# Nanobody mutants against bacteriophage lambda head decoration protein D

The target is head decoration protein D of bacteriophage lambda.

Target sequence: MTALSADRTTPRRERHKRHVPVGGAVKLYAGAMVGINAAGFLVPVTAVATLKAVARNERTVDNLLGANGAQVAETSLGTFRYENSASADLITRADIGSDAYGVDDQTVAKTSATNTRSVVGKIHDVDDQGVWVTFA

Starting nanobody, numbered sequentially: EVQLVESGGGLVQPGGSLRLSCVGSGRTGGIYFTGWYRQAPGQEPEFLARIFYDGDTYYADSVKGRFTISRDLAKSTVYLQMDYLKPEDTAVYYCNALDLETGRQAWGQGTQVTVSS

Folding the sequences together gives this model.
Amino acid sequence: MTALSADRTTPRRERHKRHVPVGGAVKLYAGAMVGINAAGFLVPVTAVATLKAVARNERTVDNLLGANGAQVAETSLGTFRYENSASADLITRADIGSDAYGVDDQTVAKTSATNTRSVVGKIHDVDDQGVWVTFA
Amino acid sequence: EVQLVESGGGLVQPGGSLRLSCVGSGRTGGIYFTGWYRQAPGQEPEFLARIFYDGDTYYADSVKGRFTISRDLAKSTVYLQMDYLKPEDTAVYYCNALDLETGRQAWGQGTQVTVSS
């Protein structure tokens, strides 16, 4: 039997911040979109379909010469403005509420480009300065 | 997994130049950088240069100004141009690539460069 038979002291943490071991041989810029790869390490968003838990990287971490997990980065959930794509990938107000896809660590698009991009978050708003993306 | 094959090594006189090639095949999506290391007998591998997916480059101080990394995306090939070669550049040269999806680095088989009179 694995169910509780007494009260449990359940620890709490802040939900908007995460400290994640950084992938080997990468550099993460402050403000960039970053995600967790299949090995469980934080890497920059690129045209890669499998990144998870995308968030804003808070401070630059240079792990270019380090192994996986040699450094840790702080990430934040929230709503942040990133660069829009052009042409067929241009996000418009009609896309508000839909998924945003990562083109690179500062640029989002409205399509997955045939499953080559990760979902980075939800499109919260669009204006002439960029796309407001919610990481939740 | 990406497969990497180096070529272009050989014997060259001091002061000479050589261009190495690293051809990638197989799964090339998710490659964050392709780069070069070298290893002389009895020594630890030495990082030389990397070119990132966005075209940015990074060089070890020991080769800055003499070695140039570049790429041809259409041919899935990364080059290392080596100028003003010295006998101490003699080593096996390896290319490698970092796959961001898996966090693993792929390595080629190596190509011998010998700088000698």

All structures and binding effects here are predictions from modelled interfaces, not measurements.

## 1. Mutant L100S

L100S replaces a CDR3 leucine with a small polar residue. The starting design, which is the first reference, has no reliable pose, so L100 has no assignable contacts. Against the reference, L100S is predicted to make a poorer binder. The mutant also lacks a reliable pose, leaving the loss unexplained, and is dropped.

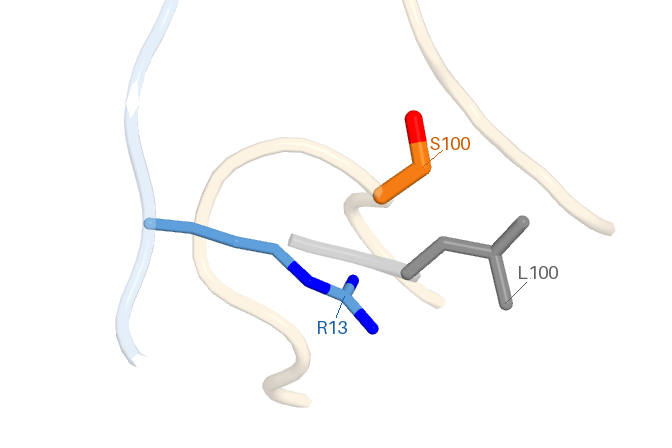
L100S near target R13, with the old binder laid onto the new pose; the old side chain is gray, the new one orange and target residues blue. In every panel, a dashed line is a polar contact in that particular model; the discussion ignores those that don't recur across predictions.

## 2. Mutant F33Y+Y53H

F33Y adds a hydroxyl in CDR1, and Y53H puts a smaller, more polar ring in CDR2. Neither original residue has known contacts. Judged against the reference, this mutant's predicted hold on the target is looser. Its placement remains uncertain, and the effects of the mutations cannot be separated. Neither is kept.

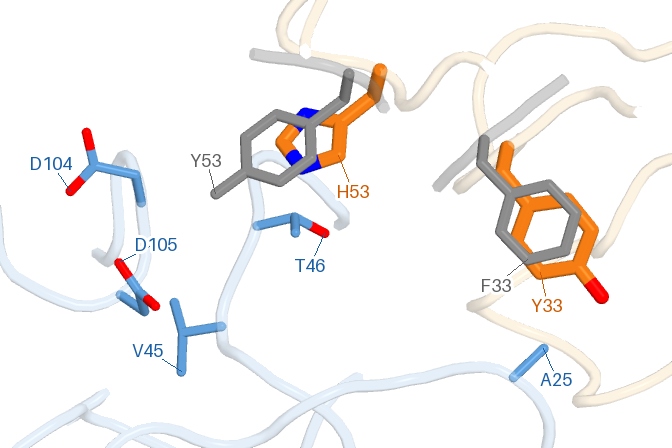
F33Y+Y53H with target A25, V45, T46, D104 and D105.

## 3. Mutant D54N

D54N removes a negative charge from CDR2, at a position whose contacts are unknown in the reference. The mutation leaves the nanobody a much stronger binder in the prediction, and this mutant becomes the reference.

The binder now has a defined pose, yet N54 makes no consistent contact with the target, so its contacts do not explain the gain. Neighbouring binder Y53 hydrogen-bonds to target D105, and a neutral residue may be easier to accommodate in a loop that approaches this acid.

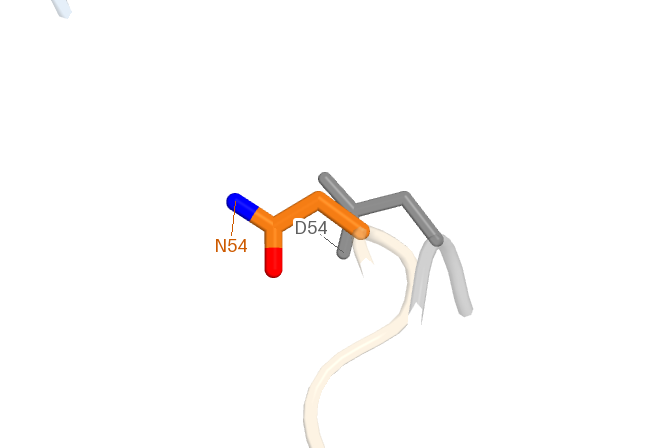
D54N, with no target residue close enough to be drawn.

## 4. Mutant R27D+G29F

R27D reverses a charge in CDR1, and G29F adds a large ring nearby. In the reference, binder R27 grazes target A49, while G29 lightly touches target T46 and A47. Following R27D+G29F, the nanobody is expected to bind much more weakly. No dependable pose remains. Crowding at position 29 is plausible, but the charge reversal could also contribute. Both mutations are discarded.

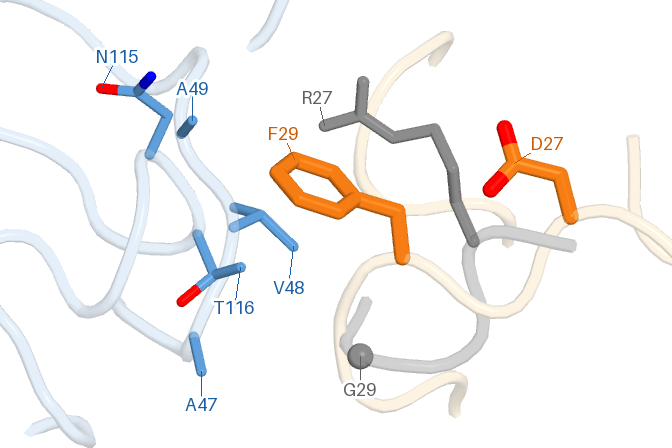
R27D+G29F with target A47, V48, A49, N115 and T116.

## 5. Mutant E101I

E101I puts a branched hydrocarbon in CDR3. Binder E101 packs against target V48, hydrogen-bonds to target T50 and forms a main-chain hydrogen bond with the backbone of target A38. Relative to the reference, E101I is predicted to give a far poorer binder. The model no longer settles on a pose. Isoleucine has no side-chain group that can bond to T50, which may account for the loss, and E101 stays.

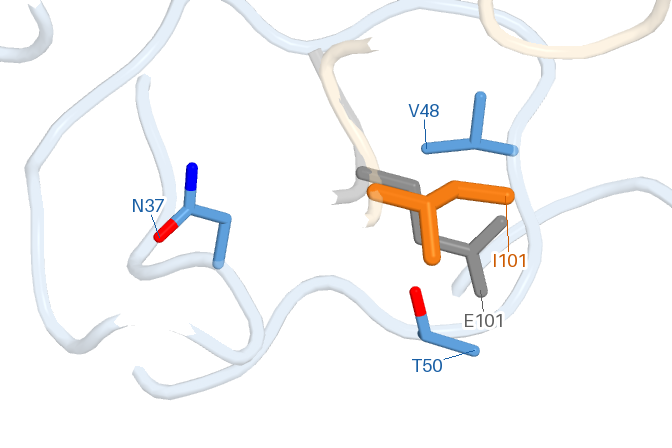
E101I with target N37, V48 and T50.

## 6. Mutant G30D

G30D introduces a carboxylate in CDR1, where the glycine brushes target T46, A47 and V48. The mutant's computed hold on the target is much looser than that of the reference. It cannot be placed reliably. A charge probably suits this largely nonpolar stretch poorly, and the loop may also need the flexibility of glycine. G30 is retained.

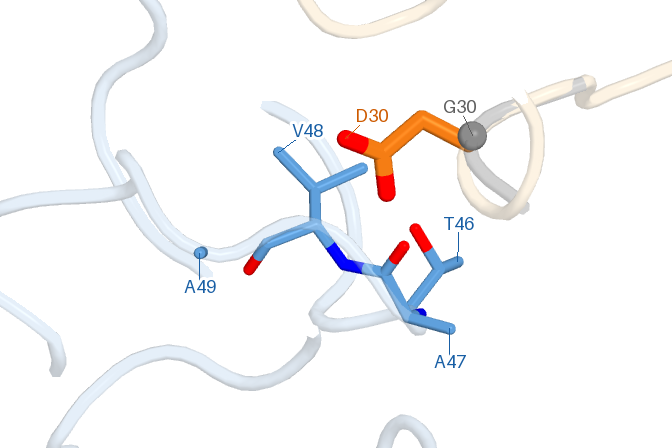
G30D laid onto the earlier design's pose, with target T46, A47, V48 and A49.

## 7. Mutant L100T

L100T shortens a CDR3 side chain and adds a hydroxyl. In the current reference, L100 lies against target V43, P44 and T46, with a backbone hydrogen bond to target N37. The mutation leaves the nanobody a much weaker predicted binder.

T100 keeps the N37 bond and the V43 packing but no longer packs against P44 or T46. Binder E101 gains packing on target T50, which does not make up the difference. Leucine's length and nonpolar surface appear important, consistent with the L100S result, and L100 stays.

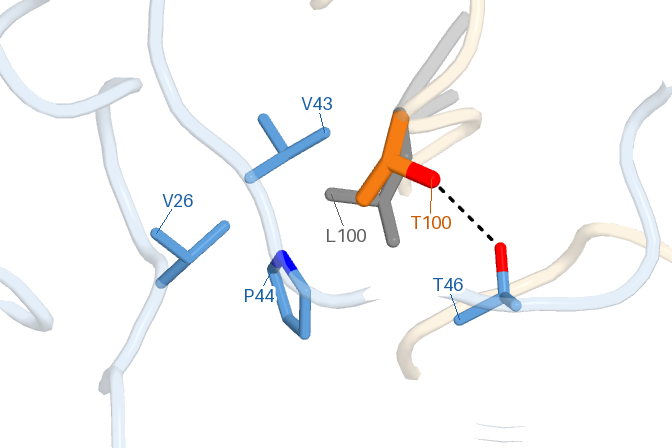
L100T with target V26, V43, P44 and T46.

## 8. Mutant L100V+E101I

L100V+E101I places β-branched nonpolar residues side by side in CDR3. The original leucine contacts target N37, V43, P44 and T46, and the glutamate contacts target A38, V48 and T50. With these mutations, the nanobody is predicted to bind far more weakly, and the pair is rejected. The pose becomes uncertain. E101I alone already causes a large loss, so the effect of valine cannot be judged, beyond its failure to rescue that loss.

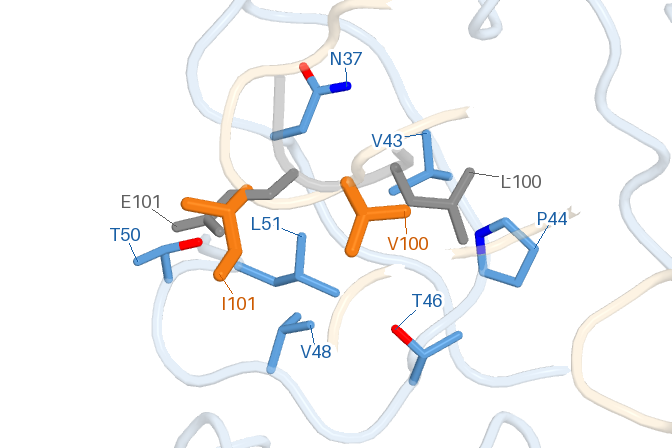
L100V+E101I with target N37, V43, P44, T46, V48, T50 and L51.

## 9. Mutant G103Y

G103Y adds an aromatic side chain to a CDR3 position that only skims target N37 and N68. Against the reference, G103Y is predicted to yield a much poorer binder. No trustworthy pose emerges. The long, rigid ring with its polar tip may not fit the space available, and the mutation is not carried forward.

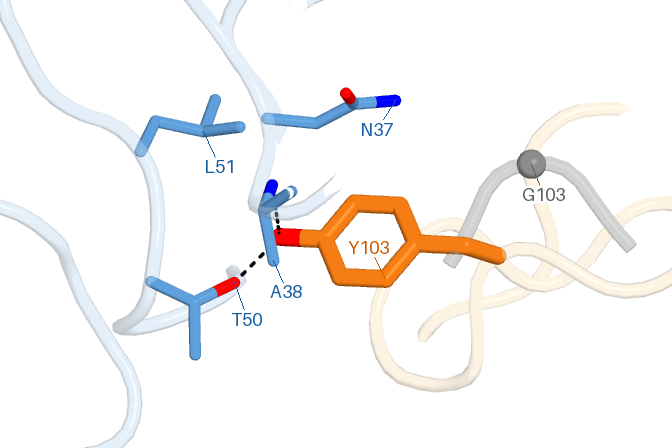
G103Y with target N37, A38, T50 and L51.

## 10. Mutant G30F+T102S

G30F adds a ring in CDR1, and T102S removes a methyl group in CDR3. Binder G30 makes marginal contact with target T46, A47 and V48, as T102 does with target N37 and A39. Judged against the reference, the mutant's modelled hold is far looser, and neither mutation is kept.

F30 packs against the residues that the glycine brushed, while S102 still only grazes N37 and A39. Binder F47 gains packing on target L65, and binder R50 bonds to the backbone of target L64. However, binder Y32 and Y53 lose their hydrogen bonds to target K27 and D105, respectively, and binder L100 loses its packing on target P44. The ring may shift the binder at the expense of more valuable contacts, although neither mutation is tested alone.

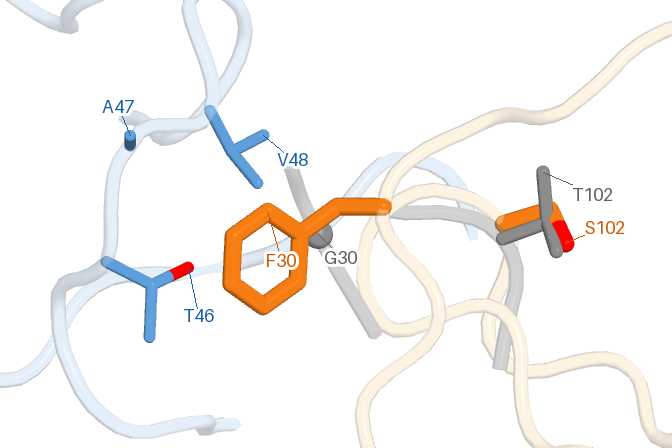
G30F+T102S with target T46, A47 and V48.

## 11. Mutant E101H

E101H substitutes an imidazole for the CDR3 glutamate that bonds to target A38 and T50 and rests against target V48. This leaves the nanobody a much weaker binder by prediction, so E101 is retained. The mutant has no well-defined pose. Since both histidine and isoleucine fare badly, polarity alone seems insufficient, and the site probably favors glutamate's reach, flexibility or charge.

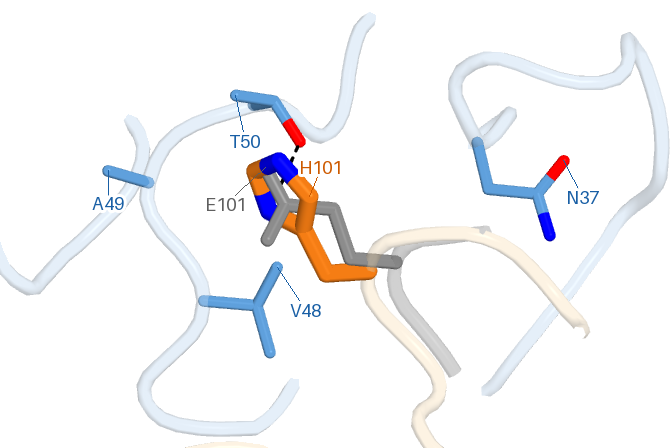
E101H with target N37, V48, A49 and T50.

## 12. Mutant F33L

F33L exchanges an aromatic CDR1 residue, which packs against target A25, for an aliphatic one. Following F33L, the nanobody is expected to bind much more weakly, and the reference is unchanged. The binder's placement is no longer reliable. Losing so small a contact hardly explains the result, and the ring may also support the shape of the binding loops.

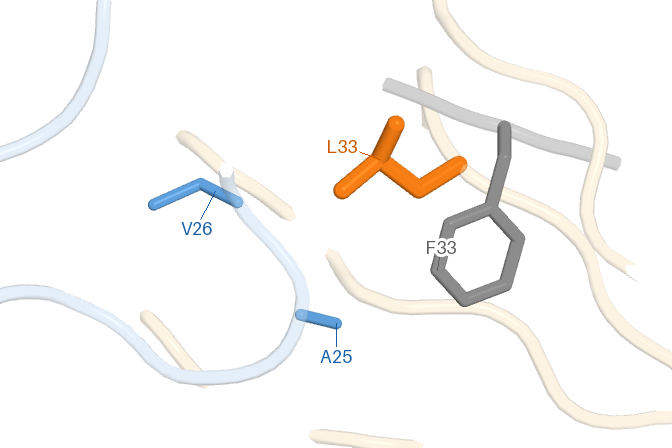
F33L with target A25 and V26.

## 13. Mutant Y32I

Y32I removes a phenol ring from CDR1. Binder Y32 packs against target V26 and P44 and hydrogen-bonds to the backbone of target K27. Compared with the reference, Y32I is predicted to produce a far poorer binder. The model finds no convincing pose. Isoleucine offers neither a flat packing surface nor a hydroxyl, and both probably matter here. Y32 stays.

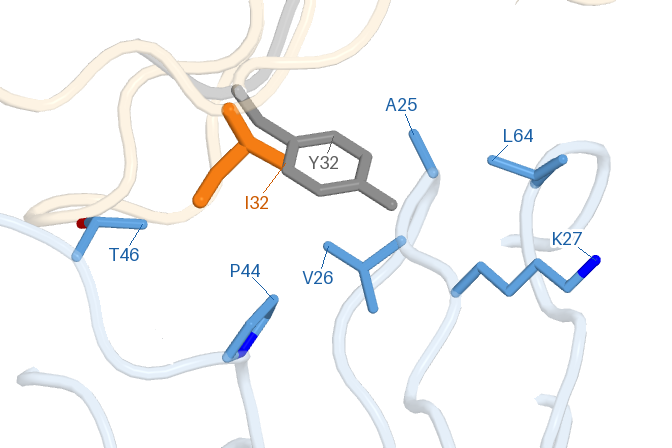
Y32I with target A25, V26, K27, P44, T46 and L64.

## 14. Mutant G103L

G103L adds an aliphatic side chain to the CDR3 glycine that lightly touches target N37 and N68. Judged against the reference, the mutant's predicted hold on the target is firmer, and it becomes the new reference.

L103 packs against target G23, F41, V43 and N68. Binder Y53 gains packing on target D105 and binder E101 on target T50, while binder F33 loses its packing on target A25. Leucine appears to fill a mostly nonpolar space that glycine leaves open. The contrast with G103Y suggests that this space suits a moderate, flexible side chain better than a large ring.

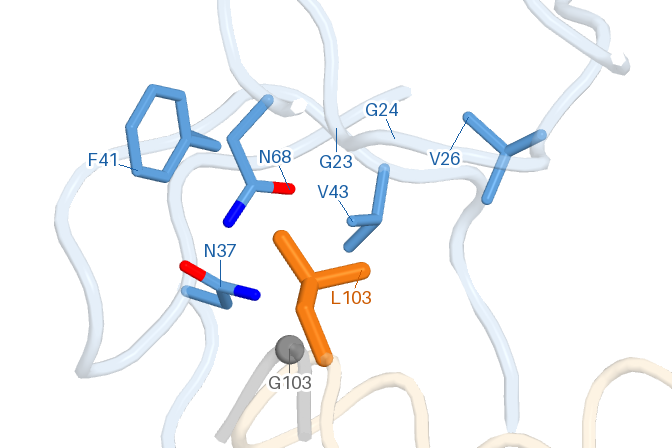
G103L with target G23, G24, V26, N37, F41, V43 and N68.

## 15. Mutant Y58D+T102Y

Y58D places an acid in CDR2, and T102Y places a ring in CDR3. Binder Y58 has no persistent target contact, and T102 only skims target N37 and A39. Together the mutations leave the nanobody a stronger predicted binder, and both enter the reference.

Y102 packs against target A38, and the backbone of binder E101 gains a hydrogen bond to target N37. D58 makes no lasting contact. Closer seating of CDR3 is a plausible explanation, but no single mutant establishes which change is responsible.

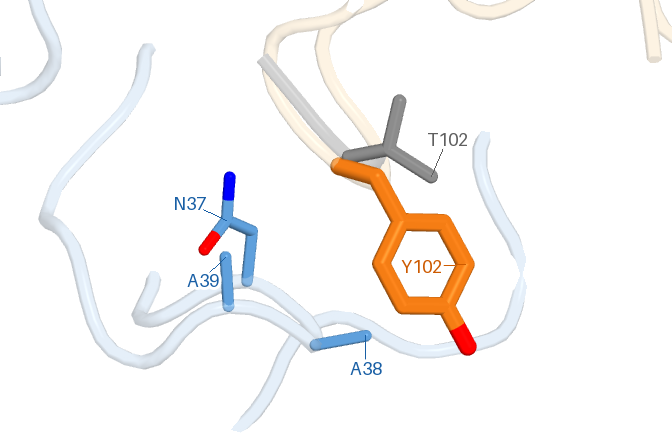
T102Y with target N37, A38 and A39.

## 16. Mutant L98N

L98N replaces a CDR3 leucine that packs against target A25 with a polar amide. Following L98N, the nanobody is computed to bind more weakly than the reference, and L98 is kept. N98 only brushes target G24, A25 and V26, and binder G29 loses its main-chain hydrogen bond with target A47. An amide probably covers this nonpolar surface poorly, and the effect seems to extend to CDR1.

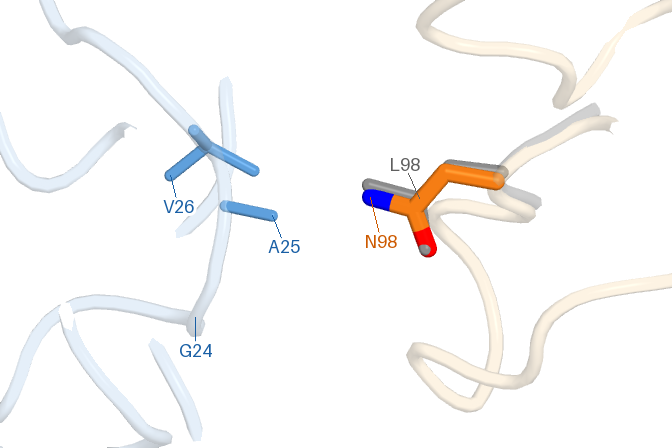
L98N with target G24, A25 and V26.

## 17. Mutant G29V

G29V adds a branched side chain in CDR1. In the current reference, the backbone of G29 hydrogen-bonds to target T46 and to the backbone of target A47. Against that reference, G29V is predicted to make a much poorer binder, and it is discarded. The mutant has no dependable pose. As may also be true of phenylalanine in R27D+G29F, valine probably obstructs the close approach or backbone conformation that glycine allows.

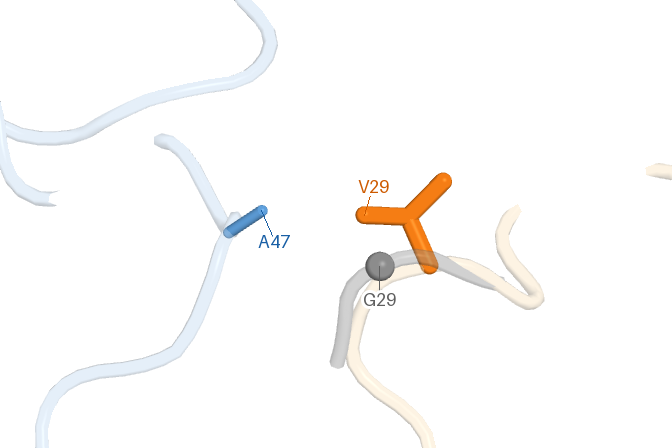
G29V with target A47.

## Best design and the target's preferences

The best design carries D54N+Y58D+T102Y+G103L. It is predicted to bind far more strongly than the starting nanobody, and its interface is modelled with confidence.

Final sequence: EVQLVESGGGLVQPGGSLRLSCVGSGRTGGIYFTGWYRQAPGQEPEFLARIFYNGDTDYADSVKGRFTISRDLAKSTVYLQMDYLKPEDTAVYYCNALDLEYLRQAWGQGTQVTVSS

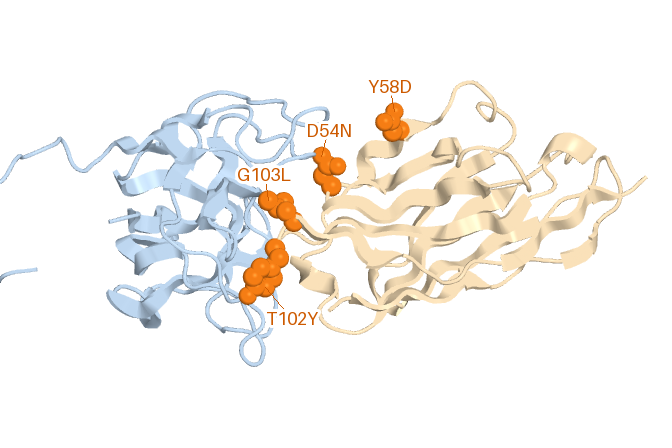
The final complex, with the target in pale blue, the binder in pale orange and side chains that differ from the start as orange spheres.

The predictions favor a binder whose CDR3 combines nonpolar packing with well-placed hydrogen bonds. Leucines suit binder position 98 against target A25, position 100 against target V43, P44 and T46, and position 103 against target G23, F41 and V43. Glutamate suits position 101, bonding to target T50 while the loop's backbone engages target N37 and A38. Binder Y102 adds packing on A38, though its benefit is seen only alongside D58.

In CDR1, the predictions favor glycine at 29 and 30 beside target T46 to V48, phenylalanine at 33, and tyrosine at 32 to cover target V26 and P44 and bond to the K27 backbone. In CDR2, binder F52 rests on target L64 and binder Y53 engages target D105, with asparagine preferred over aspartate at 54.

The models argue against smaller or polar replacements for L98 and L100, isoleucine or histidine at 101, tyrosine at 103, loss of the rings at 32 and 33, and side chains on G29 or G30. Added packing is favored where it fills open space and preserves the existing hydrogen bonds.